The starting design was a 90-residue minibinder that sat against an OmpA family protein from Enterobacterales, mainly through its first and fourth helices.

The target sequence: VQFKGNTKLTKDAQAVLAAAAAQLKANPTCNVKVIGYGASSKSAQQQSWERVNAVIKYLVEKQGIAESRLLFVYAQDGDANTVDLQGTTE

The starting binder: SLADELQRMANNIFSYAVSGPVEESIKEIRKIKKEMEKFLGKKASKALSKLVDAAVESLETDTDKDNKEFLKRWNEFQSELNRFLKKLAQ

Here is the predicted structure of the unmutated complex.
Amino acid sequence: VQFKGNTKLTKDAQAVLAAAAAQLKANPTCNVKVIGYGASSKSAQQQSWERVNAVIKYLVEKQGIAESRLLFVYAQDGDANTVDLQGTTE
Amino acid sequence: SLADELQRMANNIFSYAVSGPVEESIKEIRKIKKEMEKFLGKKASKALSKLVDAAVESLETDTDKDNKEFLKRWNEFQSELNRFLKKLAQ
């Protein structure tokens, strides 16, 4: 999903996340990696975290996904305005 | 569930590690570490300790080197935590 320089989920991002949540509910053995990107300053890390947290909170609070199914990891090469979701098994 | 609580506690450590005030964040991170250690196995607890040390250093220095080390330890800890949580579910 894409952010527009802030940490607020767009309606398009919410629709993508709702579809991902439906897939997680249909496939209870799957987890999702929530992948953040960013620079090496604390300020950039905080902004990246707030974006990741917005995604996680939406999935947990609005879609009912168990927090233990959402694995936050950090990748060095990527757009700081992007939070990627990558399905996993086991 | 315990798995959900542990993942939430881990994410709270990340939140404090990328935000200030520095002294309060370090205090909260160490408090969470003590709580998580009660439930983790030896490998996950060791990874947690390394993560906390890196988080504290990165908060105190806010250098490119220390911030990168923190993210490395975060990813390593998430890997060990995920392995532990899968064992917990068995």
């Amino acid at each position: 999903v894409q952010f527009k320089g802030n940490t607020k989920l767009t309606k398009d991002a919410q629709a993508v996340l709702a579809a991902a949540a439906a897939q997680l509910k249909a496939n209870p053995t799957c987890n999702v990696k929530v992948i953040g990107y960013g620079a090496s300053s604390k300020s950039a890390q905080q902004q990246s975290w707030e974006r990741v947290n917005a995604v996680i909170k939406y999935l947990v609070e609005k879609q009912g996904i168990a927090e233990s199914r959402l694995l936050f990891v950090y990748a060095q090469d990527g757009d700081a305005n992007t939070v990627d979701l990558q399905g996993t098994t086991e | 569930s315990l798995a959900d609580e542990l993942q939430r506690m881990a994410n709270n450590i990340f939140s404090y590690a990328v935000s200030g005030p520095v002294e309060e964040s370090i205090k909260e991170i160490r408090k969470i570490k003590k709580e998580m250690e009660k439930f983790l196995g030896k490998k996950a607890s060791k990874a947690l300790s390394k993560l906390v040390d890196a988080a504290v250093e990165s908060l105190e220095t806010d250098t490119d080197k220390d911030n990168k080390e923190f993210l490395k330890r975060w990813n390593e800890f998430q890997s060990e935590l995920n392995r532990f949580l899968k064992k917990l579910a068995q």

Helix 1 lay across the target's Trp49 and reached its Glu67 and Ser68. Helix 4 ran along a target strand, hydrogen bonding to the backbone of Phe72 and Tyr74. Nothing was measured at the bench: all structures and effects on binding were computed. Each step was made on the best design so far, the baseline.

We begin with N67Y, in helix 4, which was predicted to weaken binding. The asparagine had hydrogen bonded to the backbone of target Ser40 and, through its own backbone, to target Gln45. Tyrosine still rested against the target's Lys42 and Gln45 but made neither bond, suggesting that packing alone was a poor replacement.

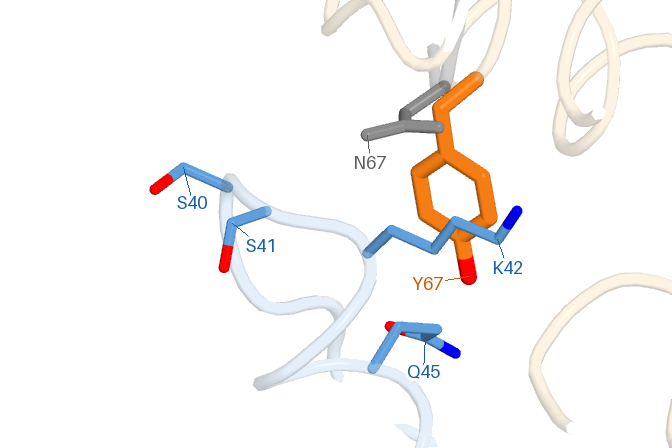
N67Y beside target Ser40, Lys42 and Gln45, with the old side chain in gray, the new one in orange and target residues in blue. These views use one predicted model apiece and draw its polar contacts as dashes; the discussion ignores those that don't recur across predictions.

With D64K, also in helix 4, predicted binding was essentially unchanged, and the baseline stayed. Both side chains only grazed target Ser40, which may be why reversing the charge mattered so little.

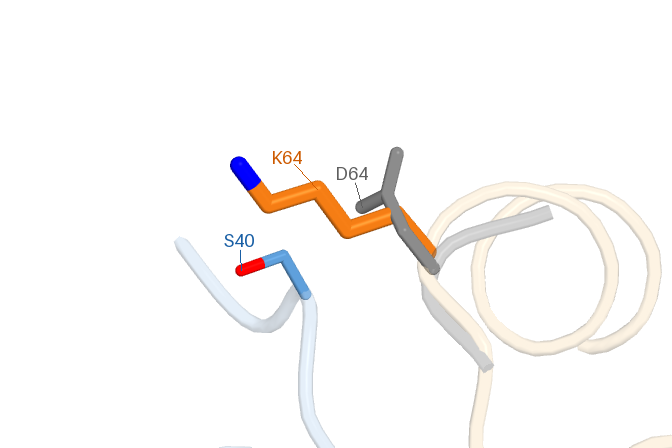
D64K near target Ser40.

F14A, in helix 1, was expected to reduce affinity. The phenylalanine ring had lain against the target's Trp49 and Phe72, whereas alanine reached only Trp49. The shorter side chain probably left this aromatic patch less well covered.

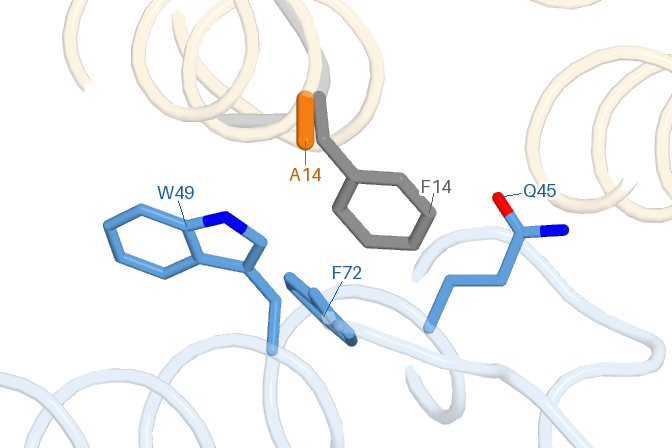
F14A with target Gln45, Trp49 and Phe72.

The combination A17L+D62N+F70Y+L71I scored far below the baseline. Binder positions 17 and 62 lost their hydrogen bonds to target Lys42, although the new Tyr70 bonded to target Gln45 and Ile71 met the target's Ser41, Lys42 and Gln45. The whole binder shifted, and its Asp4 lost its bonds to target Glu67 and Ser68. No single substitution could be blamed.

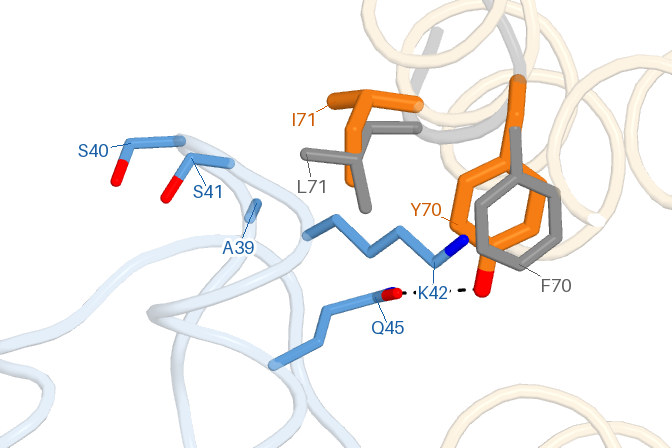
L71I and F70Y near target Ser41, Lys42 and Gln45, with the old binder laid onto the new pose.

L71A, in helix 4, was predicted to strengthen binding and entered the baseline. Leucine had pressed against the target's Gln45 and Tyr74, which alanine hardly reached. Helix 1 traded contacts: its Phe14 met target Gln45 and its Ser19 met target Gln46, while its hydrogen bonds to target Trp49 and from Asn11 to target Glu67 disappeared. Perhaps the smaller residue let the binder settle differently, but the contacts offered no clear explanation.

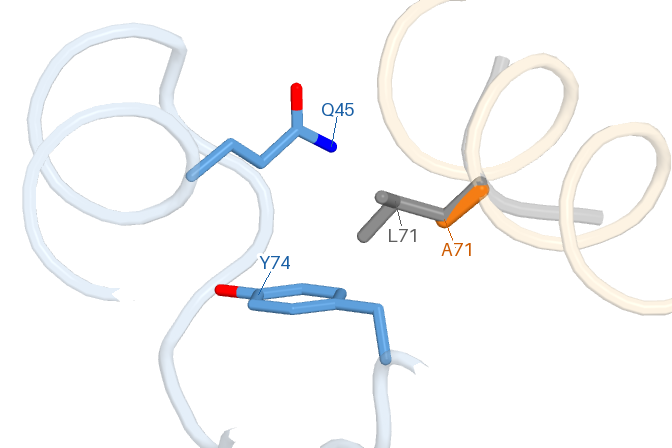
L71A with target Gln45 and Tyr74.

A3H, near the start of helix 1, scored below this new baseline. Alanine and histidine alike only brushed target Ser68, so the contacts left the result unexplained.

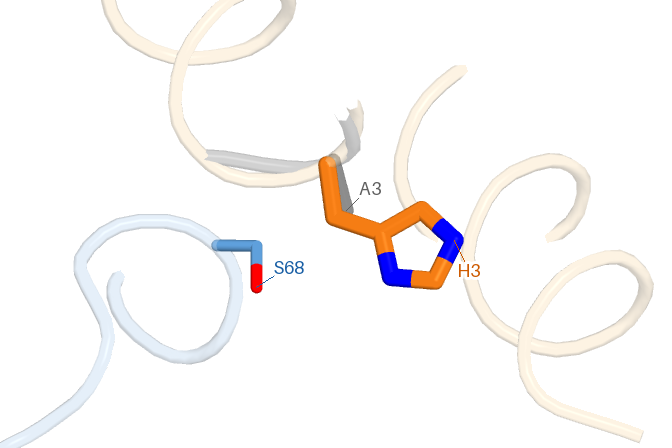
A3H near target Ser68.

Predicted binding was reduced by A17I, at the other end of that helix. The backbone of binder Ala17 had hydrogen bonded to target Lys42. Isoleucine leaned on the lysine without that bond, possibly because its branched side chain obstructed the approach.

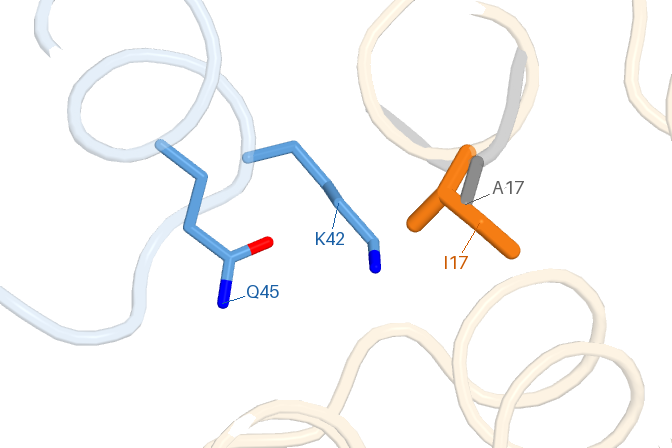
A17I with target Lys42 and Gln45.

Next door, V18Y was expected to reduce affinity sharply. Valine had nestled against the target's Gln45 and Gln46. Tyrosine exchanged Gln45 for target Lys42, and binder Asn67 lost a hydrogen bond to that lysine. The ring was probably too large for the space.

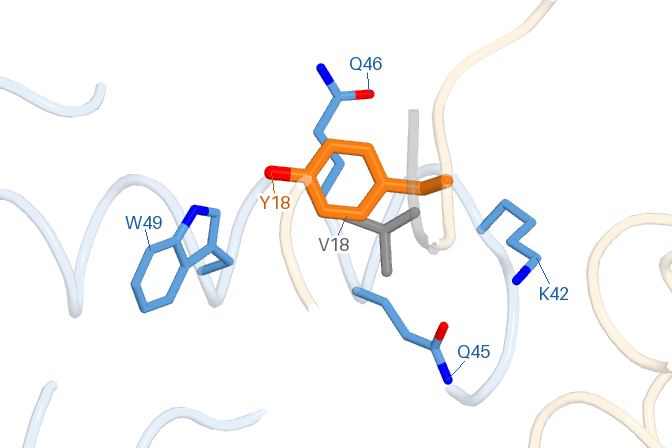
V18Y among target Lys42, Gln45, Gln46 and Trp49.

V18L, at the same position, was predicted to weaken binding. Leucine kept valine's partners and added target Trp49, but binder Phe14 parted from target Gln45, and binder Ser19 from target Gln46. Even modest extra bulk seemed to come at the neighbours' expense.

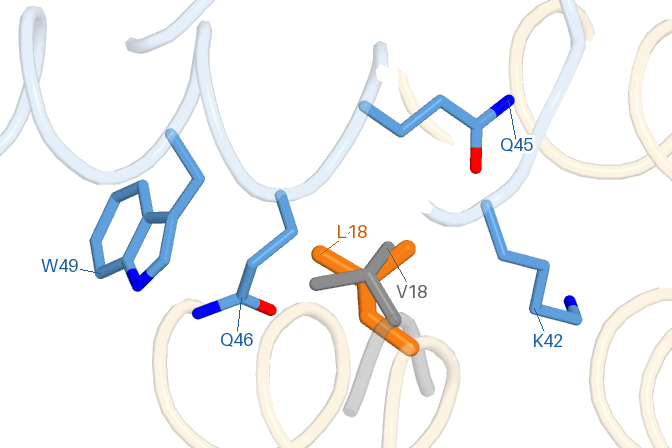
V18L among target Lys42, Gln45, Gln46 and Trp49.

Q7L+F14H+A17T+D62N scored below the baseline. On the binder, Leu7 gave up glutamine's contact with target Glu67, while His14 stayed on the aromatic patch and bonded to target Tyr74. Binder Thr17 kept the backbone bond to target Lys42, and binder Asn62 rested against that lysine. Elsewhere, hydrogen bonds to target Ser40 were lost, a plausible cost that could not be traced to one substitution.

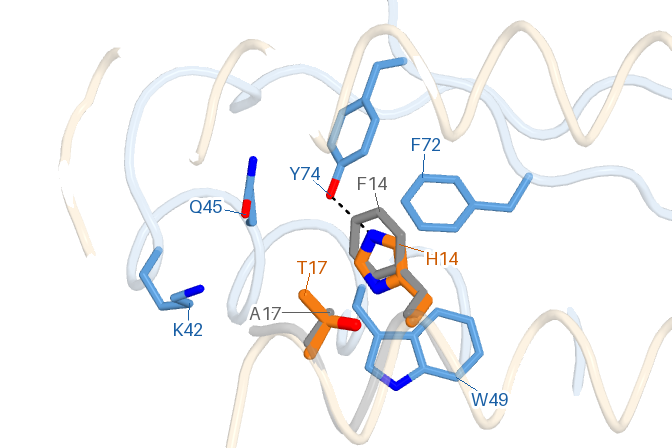
F14H and A17T with target Lys42, Trp49, Phe72 and Tyr74.

For I13G+S15F+L59K+N67D, predicted binding was reduced. The binder's new Asp67 formed a salt bridge with target Lys42, and its Phe15 lay on target Trp49 as serine had. Its positions 13 and 59 had little or no target contact before or after. Glycine may have destabilised helix 1, where Asn11 lost touch with target Trp49, though this step could not separate the causes.

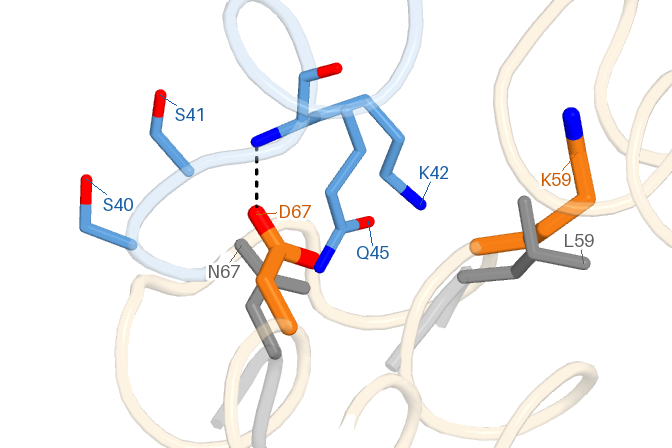
N67D and L59K near target Ser40, Ser41, Lys42 and Gln45.

A71V scored about level with the baseline, so alanine stayed. Valine restored the contacts with target Gln45 and Tyr74 that leucine once made. Those contacts apparently mattered little in themselves, and the position seemed to suit a side chain smaller than leucine.

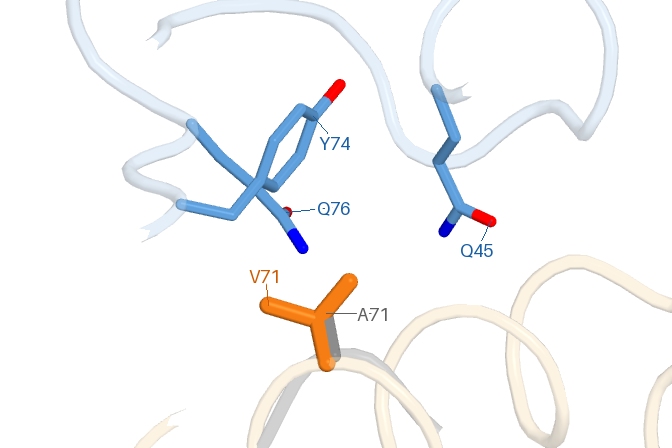
A71V with target Gln45, Tyr74 and Gln76.

N11L, in the middle of helix 1, was expected to enhance affinity and was carried forward alongside L71A. In the baseline, asparagine had touched only target Trp49, while leucine also reached the target's Ile56, Glu67 and Phe72. A nonpolar side chain probably filled this largely hydrophobic patch better. Nearby, binder Gln7 gained a hydrogen bond to the backbone of target Leu70, and binder Ser15 regained its bond to Trp49.

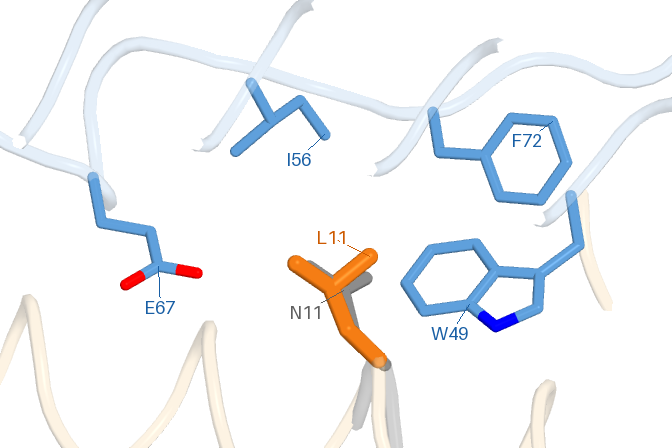
N11L among target Trp49, Ile56, Glu67 and Phe72.

V18L, tried on this updated baseline, was again predicted to weaken binding. As before, leucine added target Trp49 to valine's contacts. This time binder Leu11 lost target Ile56, binder Ser15 lost its bond to Trp49, and binder Ser19 lost target Gln46, which supported the idea of crowding.

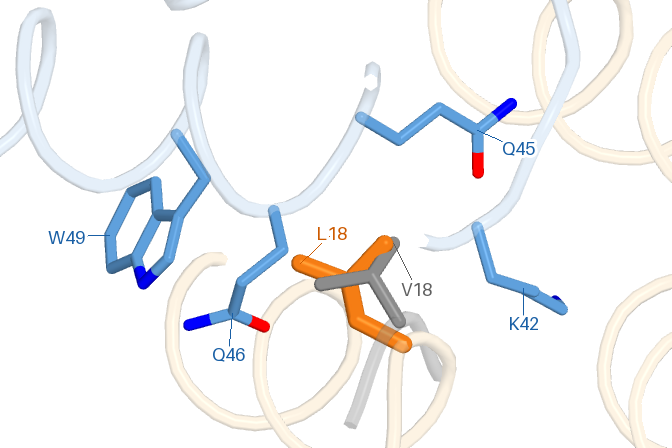
V18L with target Lys42, Gln45, Gln46 and Trp49.

S15D left predicted binding about the same and was not kept. Like serine, aspartate lay against target Trp49 and hydrogen bonded to it, so either small polar residue seemed able to serve at this spot on helix 1.

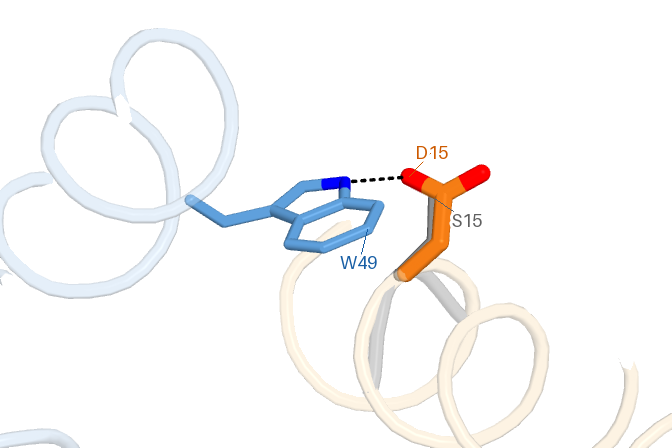
S15D beside target Trp49.

With A3P+R73T+S79A+K86R, predicted binding was improved, and all four substitutions joined the baseline. Near the end of helix 4, Arg86 kept lysine's bond to the backbone of target Thr89 and its contact with target Glu90, and added packing against the target's Asn31 and Thr89. Binder position 3 still only skimmed target Ser68, and positions 73 and 79 made no lasting contact in either form. Arginine's broad tip offered the most visible explanation, but effects on the binder's own fold could also have contributed.

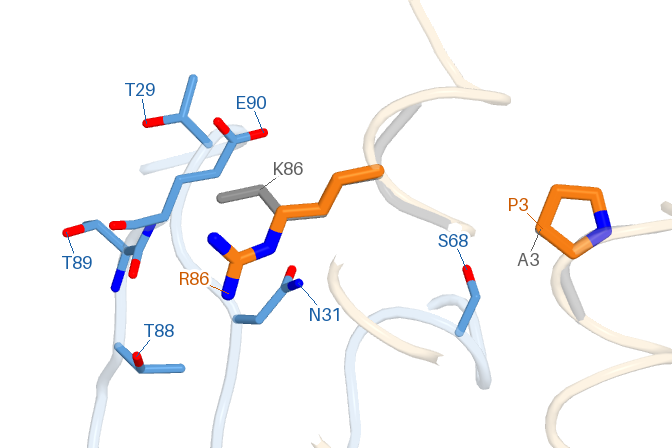
K86R and A3P with target Asn31, Ser68, Thr89 and Glu90.

N67Q scored far below that baseline. Asparagine had fitted against the target's Ser40 and Lys42, bonding to the Ser40 backbone and to target Gln45. Glutamine bonded only to Gln45, and binder Asp64 also lost a bond to Ser40. One extra methylene apparently put the amide out of register with this target loop.

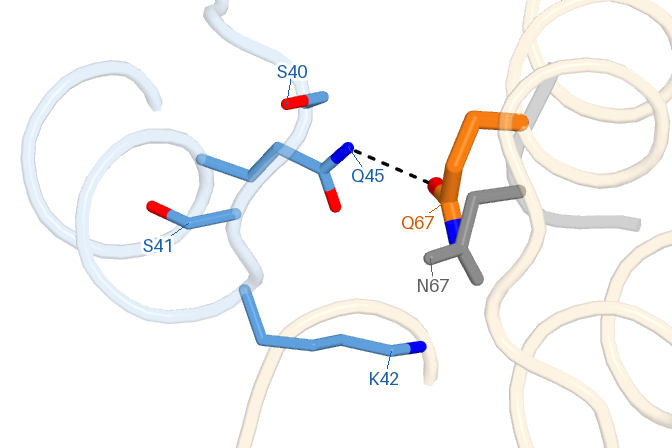
N67Q beside target Ser40, Ser41, Lys42 and Gln45.

A17W was expected to reduce affinity. Tryptophan reached the target's Gln45 and Tyr74, but alanine's backbone bond to target Lys42 vanished. So did the bond from binder Ser58 to that lysine, and those from binder Asp64 and Asn67 to target Ser40. The new packing probably did not repay the disrupted polar network.

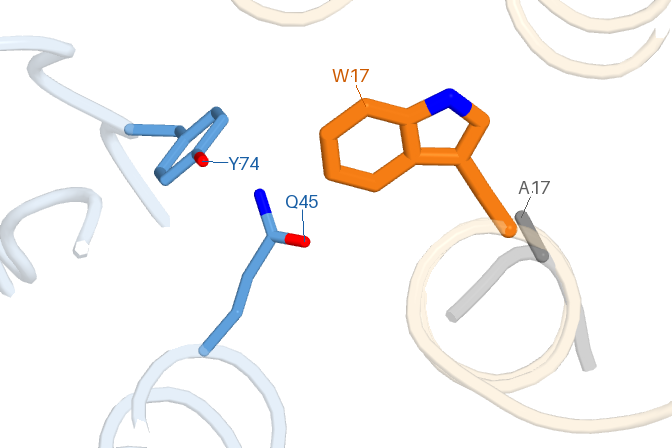
A17W with target Gln45 and Tyr74.

The best design overall therefore carried A3P+N11L+L71A+R73T+S79A+K86R. It scored far above the start, and its interface was predicted with confidence.

Its sequence: SLPDELQRMALNIFSYAVSGPVEESIKEIRKIKKEMEKFLGKKASKALSKLVDAAVESLETDTDKDNKEFAKTWNEFQAELNRFLRKLAQ

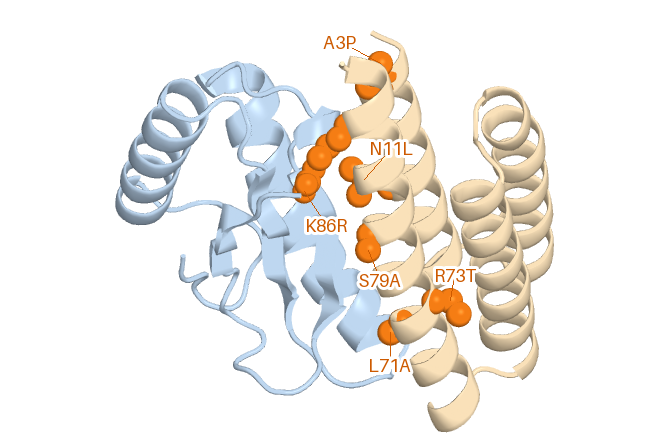
The whole final complex, with the target in pale blue, the binder in pale orange and side chains that differ from the start as orange spheres.

So what did this target want from a binder? The predictions favored hydrophobic cover for the target's Trp49, Ile56 and Phe72, supplied by leucine at binder position 11 and phenylalanine at 14, with serine or aspartate at 15. Around the target's Ser40, Lys42 and Gln45, they favored compact binder residues: alanine at 17, valine at 18, asparagine at 67, and alanine or valine at 71. Arginine at 86 was favored only as part of a group.

The modelled interface also rested on polar contacts from binder Asp4, Gln7 and Arg8 around target Glu67, and on bonds from binder Trp74, Asn75 and Gln78 to the target strand's backbone, although none of these was tested alone. The changes to avoid were trimming binder Phe14 to alanine, enlarging positions 17 or 18, and putting a longer side chain at 67. Near target Lys42, the predictions consistently preferred a close fit and intact hydrogen bonds to added bulk.